Editing a nanobody against an O-methyltransferase

The target is an O-methyltransferase: MNNDLKQLLTELEHFGQQNDLNAAHRDEKMLNITHDTGVFLAHLVHAMGATRILEIGTSNGYSTLWLAHATAQLNGHVTTIERDAAKIEQAKINFNRAHLADHIMQVEADAGQLLRDVQASAFDIIFLDSDRSAYLDWWPHLRQAIRVGGALVVDNATSHAPEMQTFMDMVSADAQFSNKLVDIGNGEFMAIRTA

The starting nanobody, numbered sequentially along its chain: EVQLVESGGGVVQPGGSLRLSCAASGSISSFRFMAWYRQAPGKQRELVALIDFDGLTLSADSVKGRFTISRVNAKDTVYLQMNSLRPEDTALYYCYMQSVRGGVTHDYWGQGTLVTVSS

Computed backbone of the complex, before any changes:
Amino acid sequence: MNNDLKQLLTELEHFGQQNDLNAAHRDEKMLNITHDTGVFLAHLVHAMGATRILEIGTSNGYSTLWLAHATAQLNGHVTTIERDAAKIEQAKINFNRAHLADHIMQVEADAGQLLRDVQASAFDIIFLDSDRSAYLDWWPHLRQAIRVGGALVVDNATSHAPEMQTFMDMVSADAQFSNKLVDIGNGEFMAIRTA
Amino acid sequence: EVQLVESGGGVVQPGGSLRLSCAASGSISSFRFMAWYRQAPGKQRELVALIDFDGLTLSADSVKGRFTISRVNAKDTVYLQMNSLRPEDTALYYCYMQSVRGGVTHDYWGQGTLVTVSS
Repeated sequence: MNNDLKQLLTELEHFGQQNDLNAAHRDEKMLNITHDTGVFLAHLVHAMGATRILEIGTSNGYSTLWLAHATAQLNGHVTTIERDAAKIEQAKINFNRAHLADHIMQVEADAGQLLRDVQASAFDIIFLDSDRSAYLDWWPHLRQAIRVGGALVVDNATSHAPEMQTFMDMVSADAQFSNKLVDIGNGEFMAIRTA
Repeated sequence: EVQLVESGGGVVQPGGSLRLSCAASGSISSFRFMAWYRQAPGKQRELVALIDFDGLTLSADSVKGRFTISRVNAKDTVYLQMNSLRPEDTALYYCYMQSVRGGVTHDYWGQGTLVTVSS
């Protein structure tokens, strides 16, 4: 990782922390992943050889930068879905500054509108960092979109455990997936498709 | 510099069909995807369908099975075939393209073409 990207990631970490301390309402918060989660995602990408990554919830692009930097070394790409036009513009500035735009496809959309049309086994990794109330409804489509040997990773599984519980229970009951809550950052719920 | 020009909008009865066309002019250095978005008065714009650089298509659930995005000929033109039109499809339809040049993302929007579905 070059020094310019390290500096950008540090700046985004600091801005996110300051913004979230000062925000009056939850939906004004960035709620970025932690640095440790970023490193975890990059390691997962490299260990799996992941070249087809779906991210739902772009925000300012912090997690996208980690994923894109890792998969770029494999000539892969990240498709990242965000519905908020202002967040899309902020993320675009960051992607362009990092010179990672060649490995990122930014889609302005409601993920619930698109997930029914995603092809089976289309992705090596799906990363969820979005509206947790929607994950239950999305699971039938997410599970089909992940290739055998592929992974789902869901942020905030510890920090928002009550909100996540029904979804984690449903994934745990799915015989085609093996899962673990990974104790890093805000809690990363990871599910691997085994069949 | 790229310019997108839409055509094919108009007034149609419920159950009817329209075909929208979007022609890109100018130099395209690296193509990611082209898309149709729509915006009804007082509503947030929404993605209708996209076609990416590999030719993979996605459609919004609200239009799946009724609308088809396609590319033909010079790869600089996309179409939206709209069948079984409903009053709720009434909107201004925008062509959009995302490209990358020199490691930087460029967004291009057309001016829009109006589709009105009414009896």

All structures and binding outcomes here are computed predictions, not measurements.

Is binding gained or reduced with F33→W + L50→K + T57→V? Binder F33 in CDR1 and L50 in CDR2 both rest on target M105 and V107, while T57 in CDR2 grazes target D117. Predicted binding is greatly reduced, and the starting design remains the reference, the best so far and the basis for new edits. The variant has no reliable pose. A charged lysine or bulky tryptophan may suit this hydrophobic patch poorly.

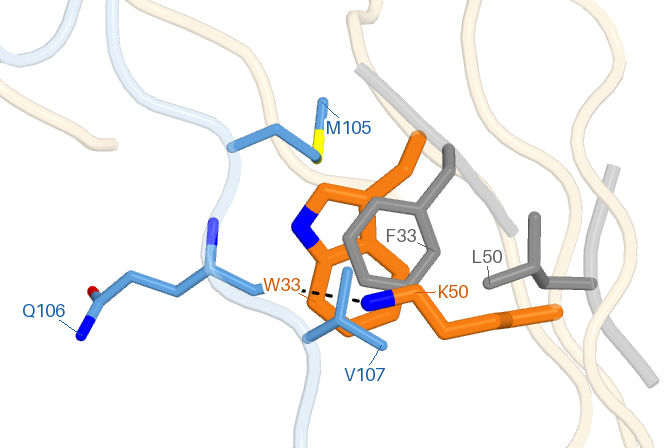
F33→W + L50→K by target M105, Q106 and V107, with old side chains gray, new ones orange and target residues blue. These views use one predicted model apiece and draw its polar contacts as dashes; a bond that most other predictions lack is treated as absent in the text.

What does F31→I + F33→N + L58→M do to target engagement? Binder F31 in CDR1 has no lasting contact, F33 covers target M105 and V107, and L58 in CDR2 meets target D117 and V118. Engagement is predicted to be much weaker, so the edits are dropped. N33 keeps only target M105, and M58 lies against target L114 and F123. Despite some gains elsewhere, binder Y37 and Q98 lose their hydrogen bonds to the target backbone. A small polar residue on the hydrophobic strand may contribute.

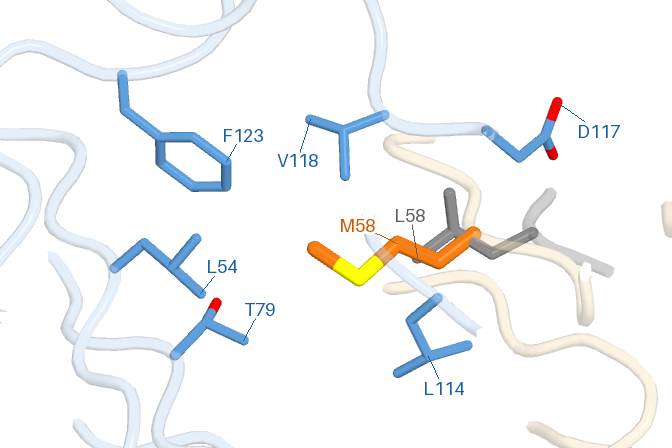
L58→M among target L114, D117, V118 and F123.

How does predicted affinity change with R32→H + Q98→K? Binder R32 in CDR1 forms a salt bridge and a hydrogen bond with target D102, and Q98 in CDR3 bonds to the backbone of target Q106. Predicted affinity falls sharply, and the reference stays. No dependable complex emerges, perhaps because both polar attachments are disturbed at once.

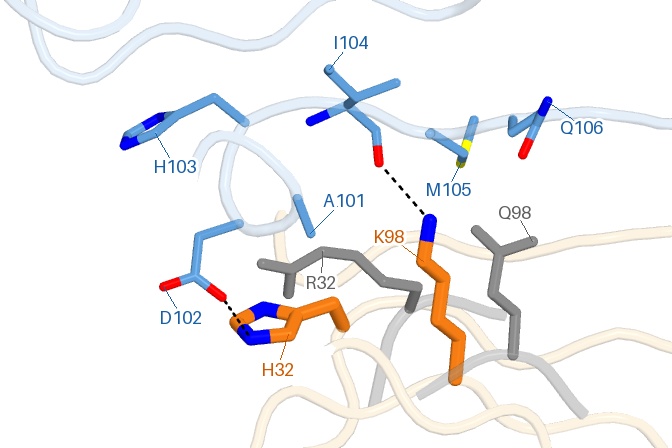
R32→H + Q98→K near target D102, M105 and Q106.

Does binding gain or lose from T57→A + G103→S + D107→Y? Binder T57 grazes target D117. In CDR3, G103 skims the target loop around A101, and D107 pairs with target K92 while lying near the like-charged E89. Modelled binding loses heavily, so nothing is kept. There is no trustworthy pose to inspect, but removing the salt bridge could play a part.

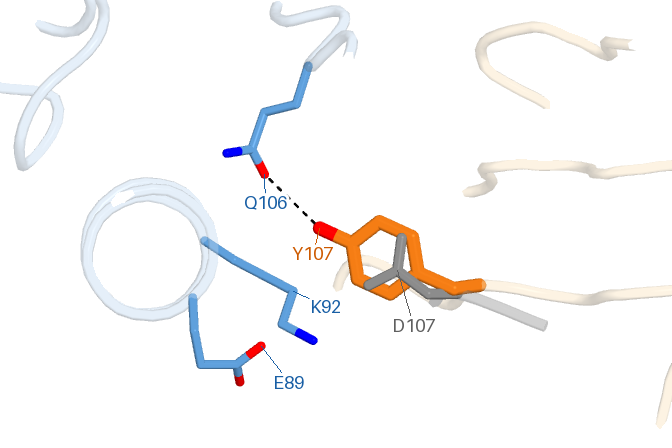
D107→Y beside target E89, K92 and Q106.

What would you expect of engagement after D54→R + L58→M? Binder D54 in CDR2 has no steady partner, and L58 rests on target D117 and V118. Engagement is predicted to strengthen, and this design becomes the reference. M58 settles on target L114, while R54 only brushes the area around target H77. Binder F53 gains packing against target H77 and M105, although salt bridges to target R116 and D117 go. Better nonpolar fit may outweigh those losses, but neither edit can be credited alone.

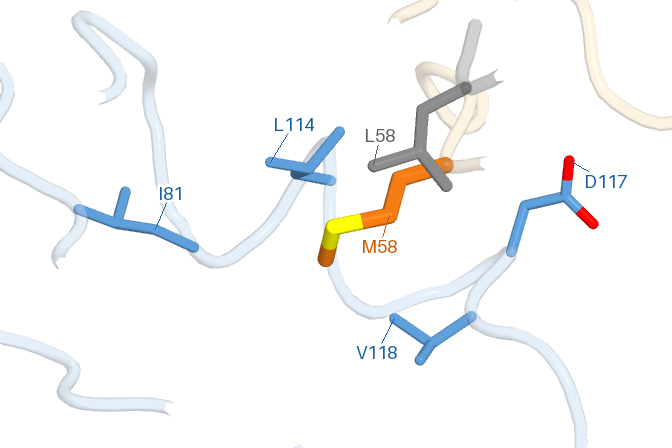
L58→M with target I81, L114, D117 and V118.

What happens to predicted affinity with V104→A + D107→N? In CDR3, V104 lightly touches target N96, and D107 makes its salt bridge to target K92. Predicted affinity holds about steady, and the reference is retained. Both new residues make only glancing contact, and binder T105 loses a hydrogen bond to target N96. The salt bridge may be worth little, or its loss may be offset by less repulsion from target E89.

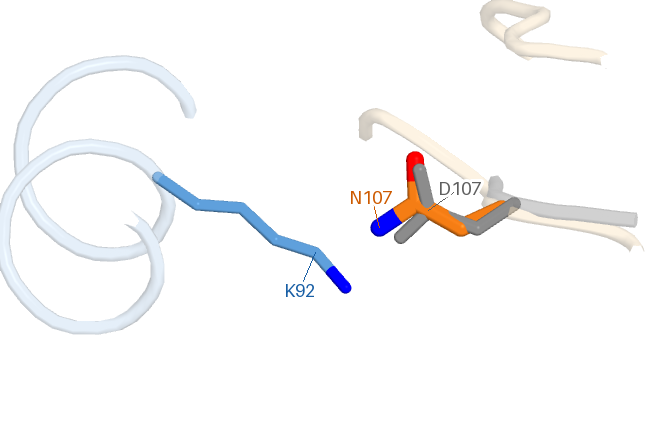
D107→N next to target K92.

Is binding gained or reduced with D52→G + T57→V + V104→T? Binder D52 in CDR2, T57 and V104 only skim the target, at M105, D117/Q119 and N96 respectively. Predicted binding is reduced, and the edits are discarded. Those light contacts persist, so they do not explain the result. The cost may be indirect, since binder R32 leaves target M105 and Q98 loses its bond to target Q106.

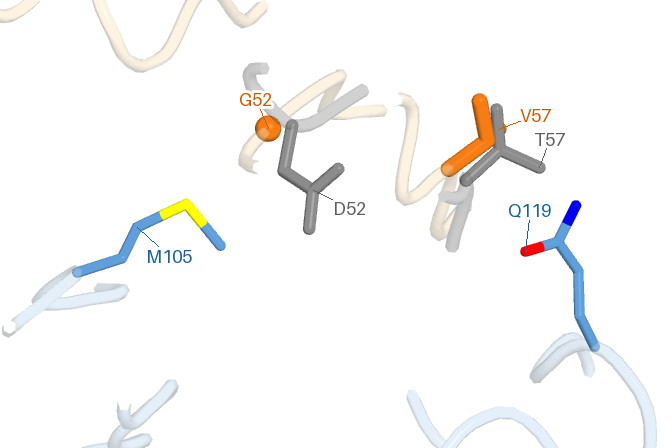
D52→G + T57→V near target M105 and Q119.

How should engagement respond to L56→V + V100→T? Binder L56 in CDR2 leans on target F123, and V100 in CDR3 on target A101 and D102. Essentially no change is predicted, so the reference stands. T100 keeps valine's packing and adds a hydrogen bond to target D102, while the shorter V56 loses contact. A gain and a loss may cancel.

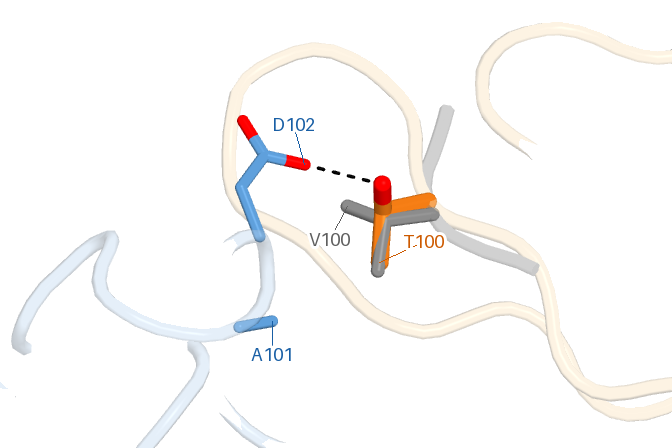
V100→T beside target A101 and D102.

Where does predicted affinity go with F53→I + L56→I? In CDR2, F53 lies against target H77 and M105, and L56 against target F123. Predicted affinity falls, and neither edit is kept. I53 has no lasting contact, and I56 merely grazes target Q119. Both remain hydrophobic, so the likely problem is shape, with neighbouring positions losing their packing together.

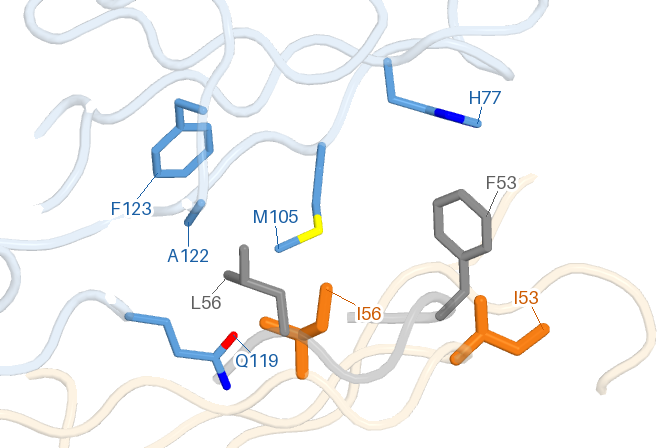
F53→I + L56→I near target H77, M105, Q119 and F123.

Does S59→K + Q98→N add to binding or take from it? Binder S59 in CDR2 hydrogen-bonds to target D117, and Q98 both touches target Q106 and bonds to its backbone. Computed binding is reduced, leaving the reference in place. K59 forms a salt bridge with target D117, but N98 loses contact. Asparagine, one carbon shorter than glutamine, probably cannot reach the strand.

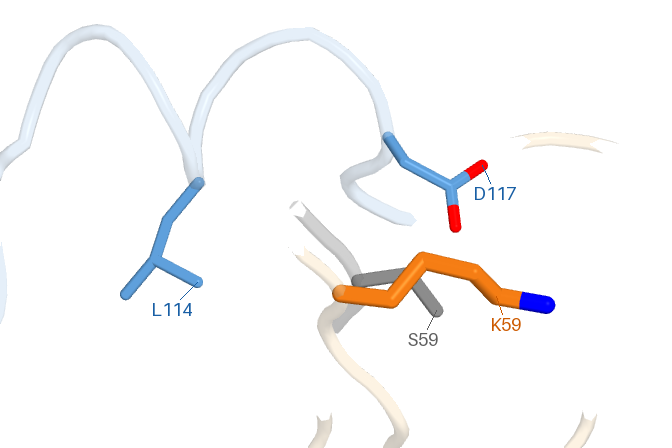
S59→K by target L114 and D117.

What follows for engagement from F31→I + R32→M + V100→T? Binder F31 has no steady contact, R32 touches target M105 and bonds to the backbone of target D102, and V100 rests on target A101 and D102. Stronger engagement is predicted, and all three edits enter the reference. I31 has no partner either, M32 fits against target D102 and M105, and T100 hydrogen-bonds to target D102. The backbone of binder G102 and G103 gains bonds to target H99 and A101. A better seated CDR3 may help, though V100→T brought no net gain when paired with L56→V.

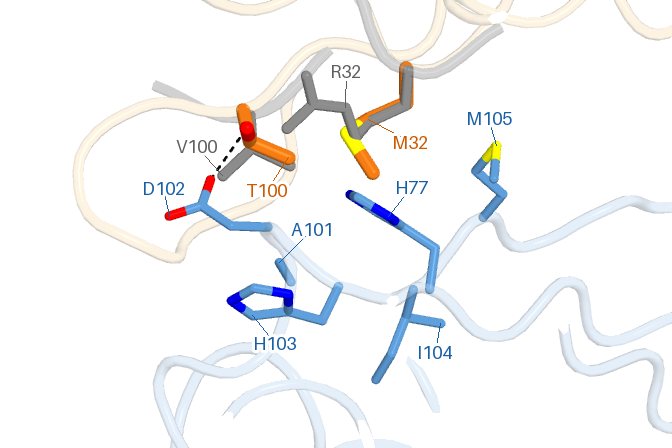
R32→M + V100→T with target A101, D102 and M105.

How does predicted affinity respond to F33→Y + S99→A + T105→S? Binder F33 spans target M105 to V107. In CDR3, S99 has no steady partner and T105 hydrogen-bonds to target N96. Predicted affinity stays about level, so the edits are not adopted. Y33 keeps the packing and bonds to the backbone of target Q106, A99 stays unengaged, and S105 retains only its backbone bond to target N96. One hydrogen bond may simply replace another.

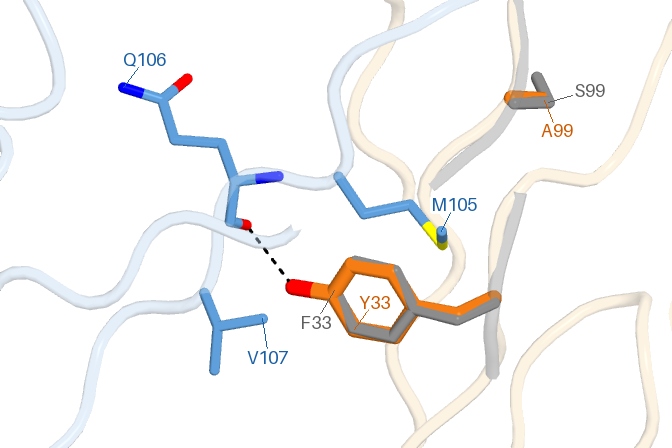
F33→Y + S99→A near target M105, Q106 and V107.

Is binding gained or reduced with T100→H + G103→N + D107→E? Binder T100 holds target A101 and D102, G103 bonds backbone to backbone with target A101, and D107 pairs with target K92. Predicted binding is reduced, and the reference stays. E107 preserves the salt bridge and N103 bonds to target H99 and D102, but the earlier hydrogen bonds from binder positions 100, 102 and 103 vanish. Larger side chains probably disturb the close fit between the loops.

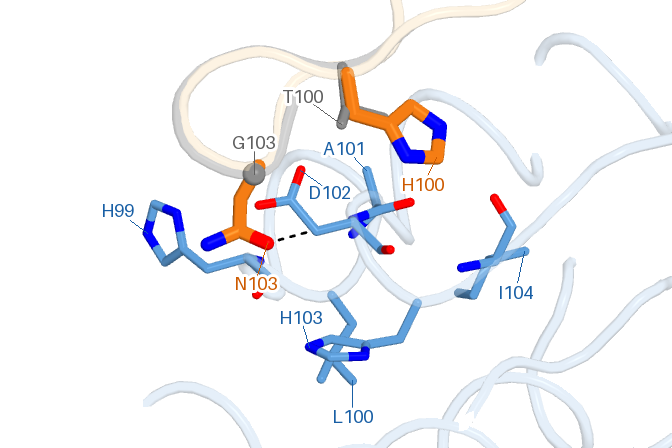
T100→H + G103→N along target H99, A101 and D102.

What does F33→E + L56→K + T105→E mean for engagement? Binder F33 covers target M105 to V107, L56 now rests on target Q119, and T105 bonds to target N96. Far weaker engagement is predicted, and the edits are dropped. The variant cannot be placed with confidence. Burying glutamate against the hydrophobic strand is a plausible cost, though three charges arrive together.

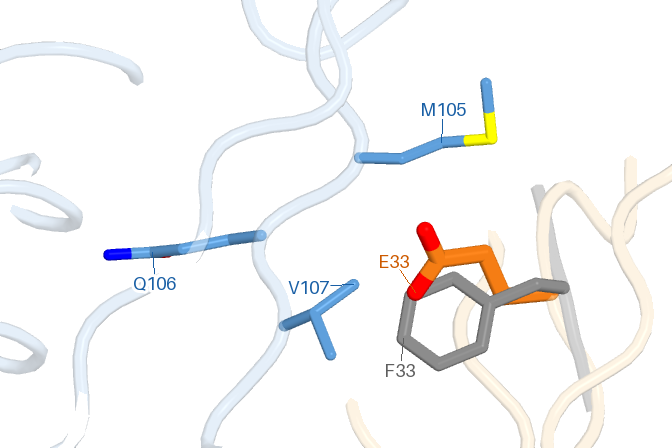
F33→E, overlaid on the reference pose, by target M105, Q106 and V107.

What becomes of predicted affinity with F53→D + L56→F? Binder F53 contacts target H77 and M105, and L56 contacts target Q119. Predicted affinity holds roughly steady, and the reference is unchanged. D53 loses contact, while F56 reaches target R52, Q119, A122 and F123. The new ring may make up for the one removed.

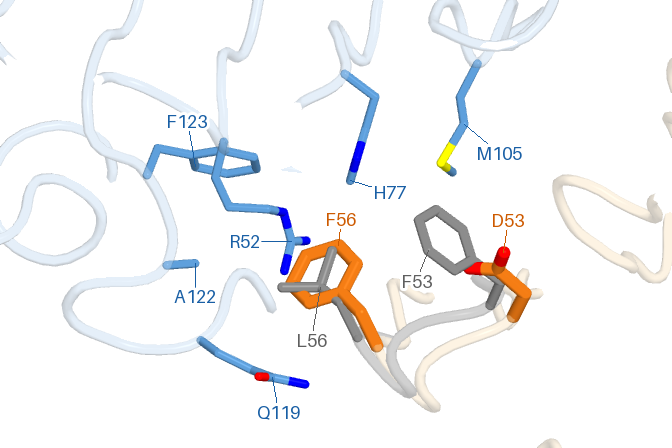
F53→D + L56→F among target R52, H77, M105, Q119, A122 and F123.

Does binding gain or lose from F53→N + Q98→N + T100→R? Binder F53 sits on target H77 and M105, Q98 bonds to target Q106, and T100 meets target A101 and D102. Modelled binding is greatly reduced, so nothing carries forward. Both asparagines disengage. R100 bonds to the backbone of target D102 but leaves A101, and binder G102 loses its bond to target H99. Losses at several sites probably add up.

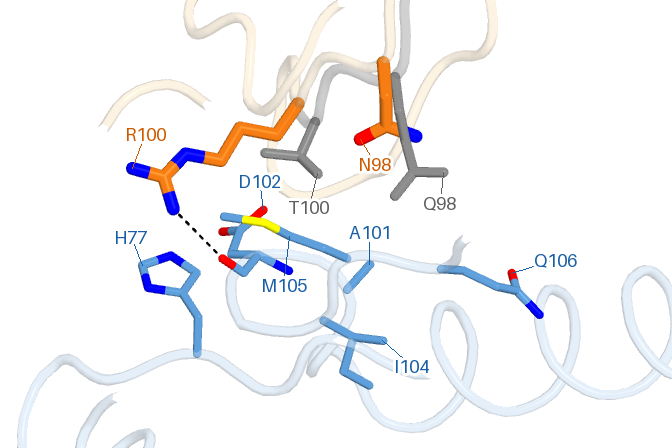
Q98→N + T100→R near target A101, D102 and Q106.

How would engagement fare with G55→N + L56→P + S59→L? In CDR2, G55 has no steady contact, L56 touches target Q119, and S59 hydrogen-bonds to target D117. Weaker engagement is predicted, and the reference remains. N55 finds no partner, P56 still meets target Q119, and L59 bonds to target D117 through its backbone. Binder F53 comes away from target H77 and M105, suggesting that the edits reshape the loop.

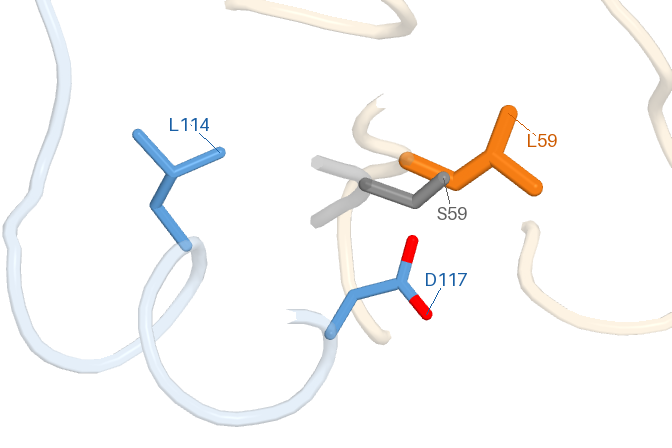
S59→L beside target L114 and D117.

How does predicted affinity change with F33→A + T105→Y? Binder F33 lies across target M105 to V107, and T105 bonds to target N96. Predicted affinity is about the same, so the reference is kept. A33 loses contact. Y105 keeps its backbone bond to target N96, nestles among target K92, F95, A101, I104 and Q106, and bonds to the I104 backbone. This broad contact may compensate for the missing phenylalanine.

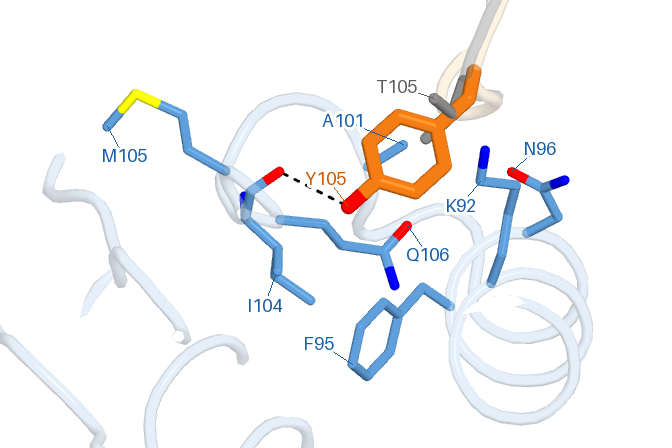
T105→Y among target K92, F95, N96, A101, I104 and Q106.

The best design carries D54→R + L58→M from one round and F31→I + R32→M + V100→T from another. It has a confidently modelled interface and is predicted to bind far better than the start.

Its sequence: EVQLVESGGGVVQPGGSLRLSCAASGSISSIMFMAWYRQAPGKQRELVALIDFRGLTMSADSVKGRFTISRVNAKDTVYLQMNSLRPEDTALYYCYMQSTRGGVTHDYWGQGTLVTVSS

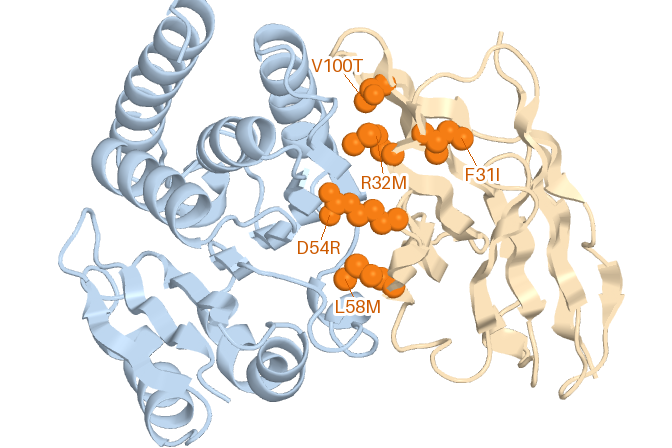
The whole final complex, with the target pale blue, the binder pale orange and side chains that differ from the start as orange spheres.

The predictions favor a binder that covers target M105 and V107 with nonpolar side chains, here M32, F33, L50 and F53, and meets target L114 with L47 and M58. Tyrosine also appears acceptable at binder position 33. Losing the ring at 33 or 53 is tolerated only in variants that add a well-packed ring at 105 or 56 respectively.

Around that patch, they favor hydrogen bonds made with the right reach. Binder position 98 suits glutamine, and every variant that loses its bond to target Q106 fares worse. Small residues, T100, G102 and G103, suit the target loop from H99 to D102. Binder S59 and T105 bond to target D117 and N96, and the unedited framework residues Y37, D61 and K64 hold the target backbone at E108, Q113 and R116. Salt bridges appear less decisive.

The predictions argue against new charges at binder positions 33 and 50, a shorter side chain at 98, added bulk at 100 and 103, and lost CDR2 packing without a replacement. Because every round combines edits, these preferences for single positions remain inferences.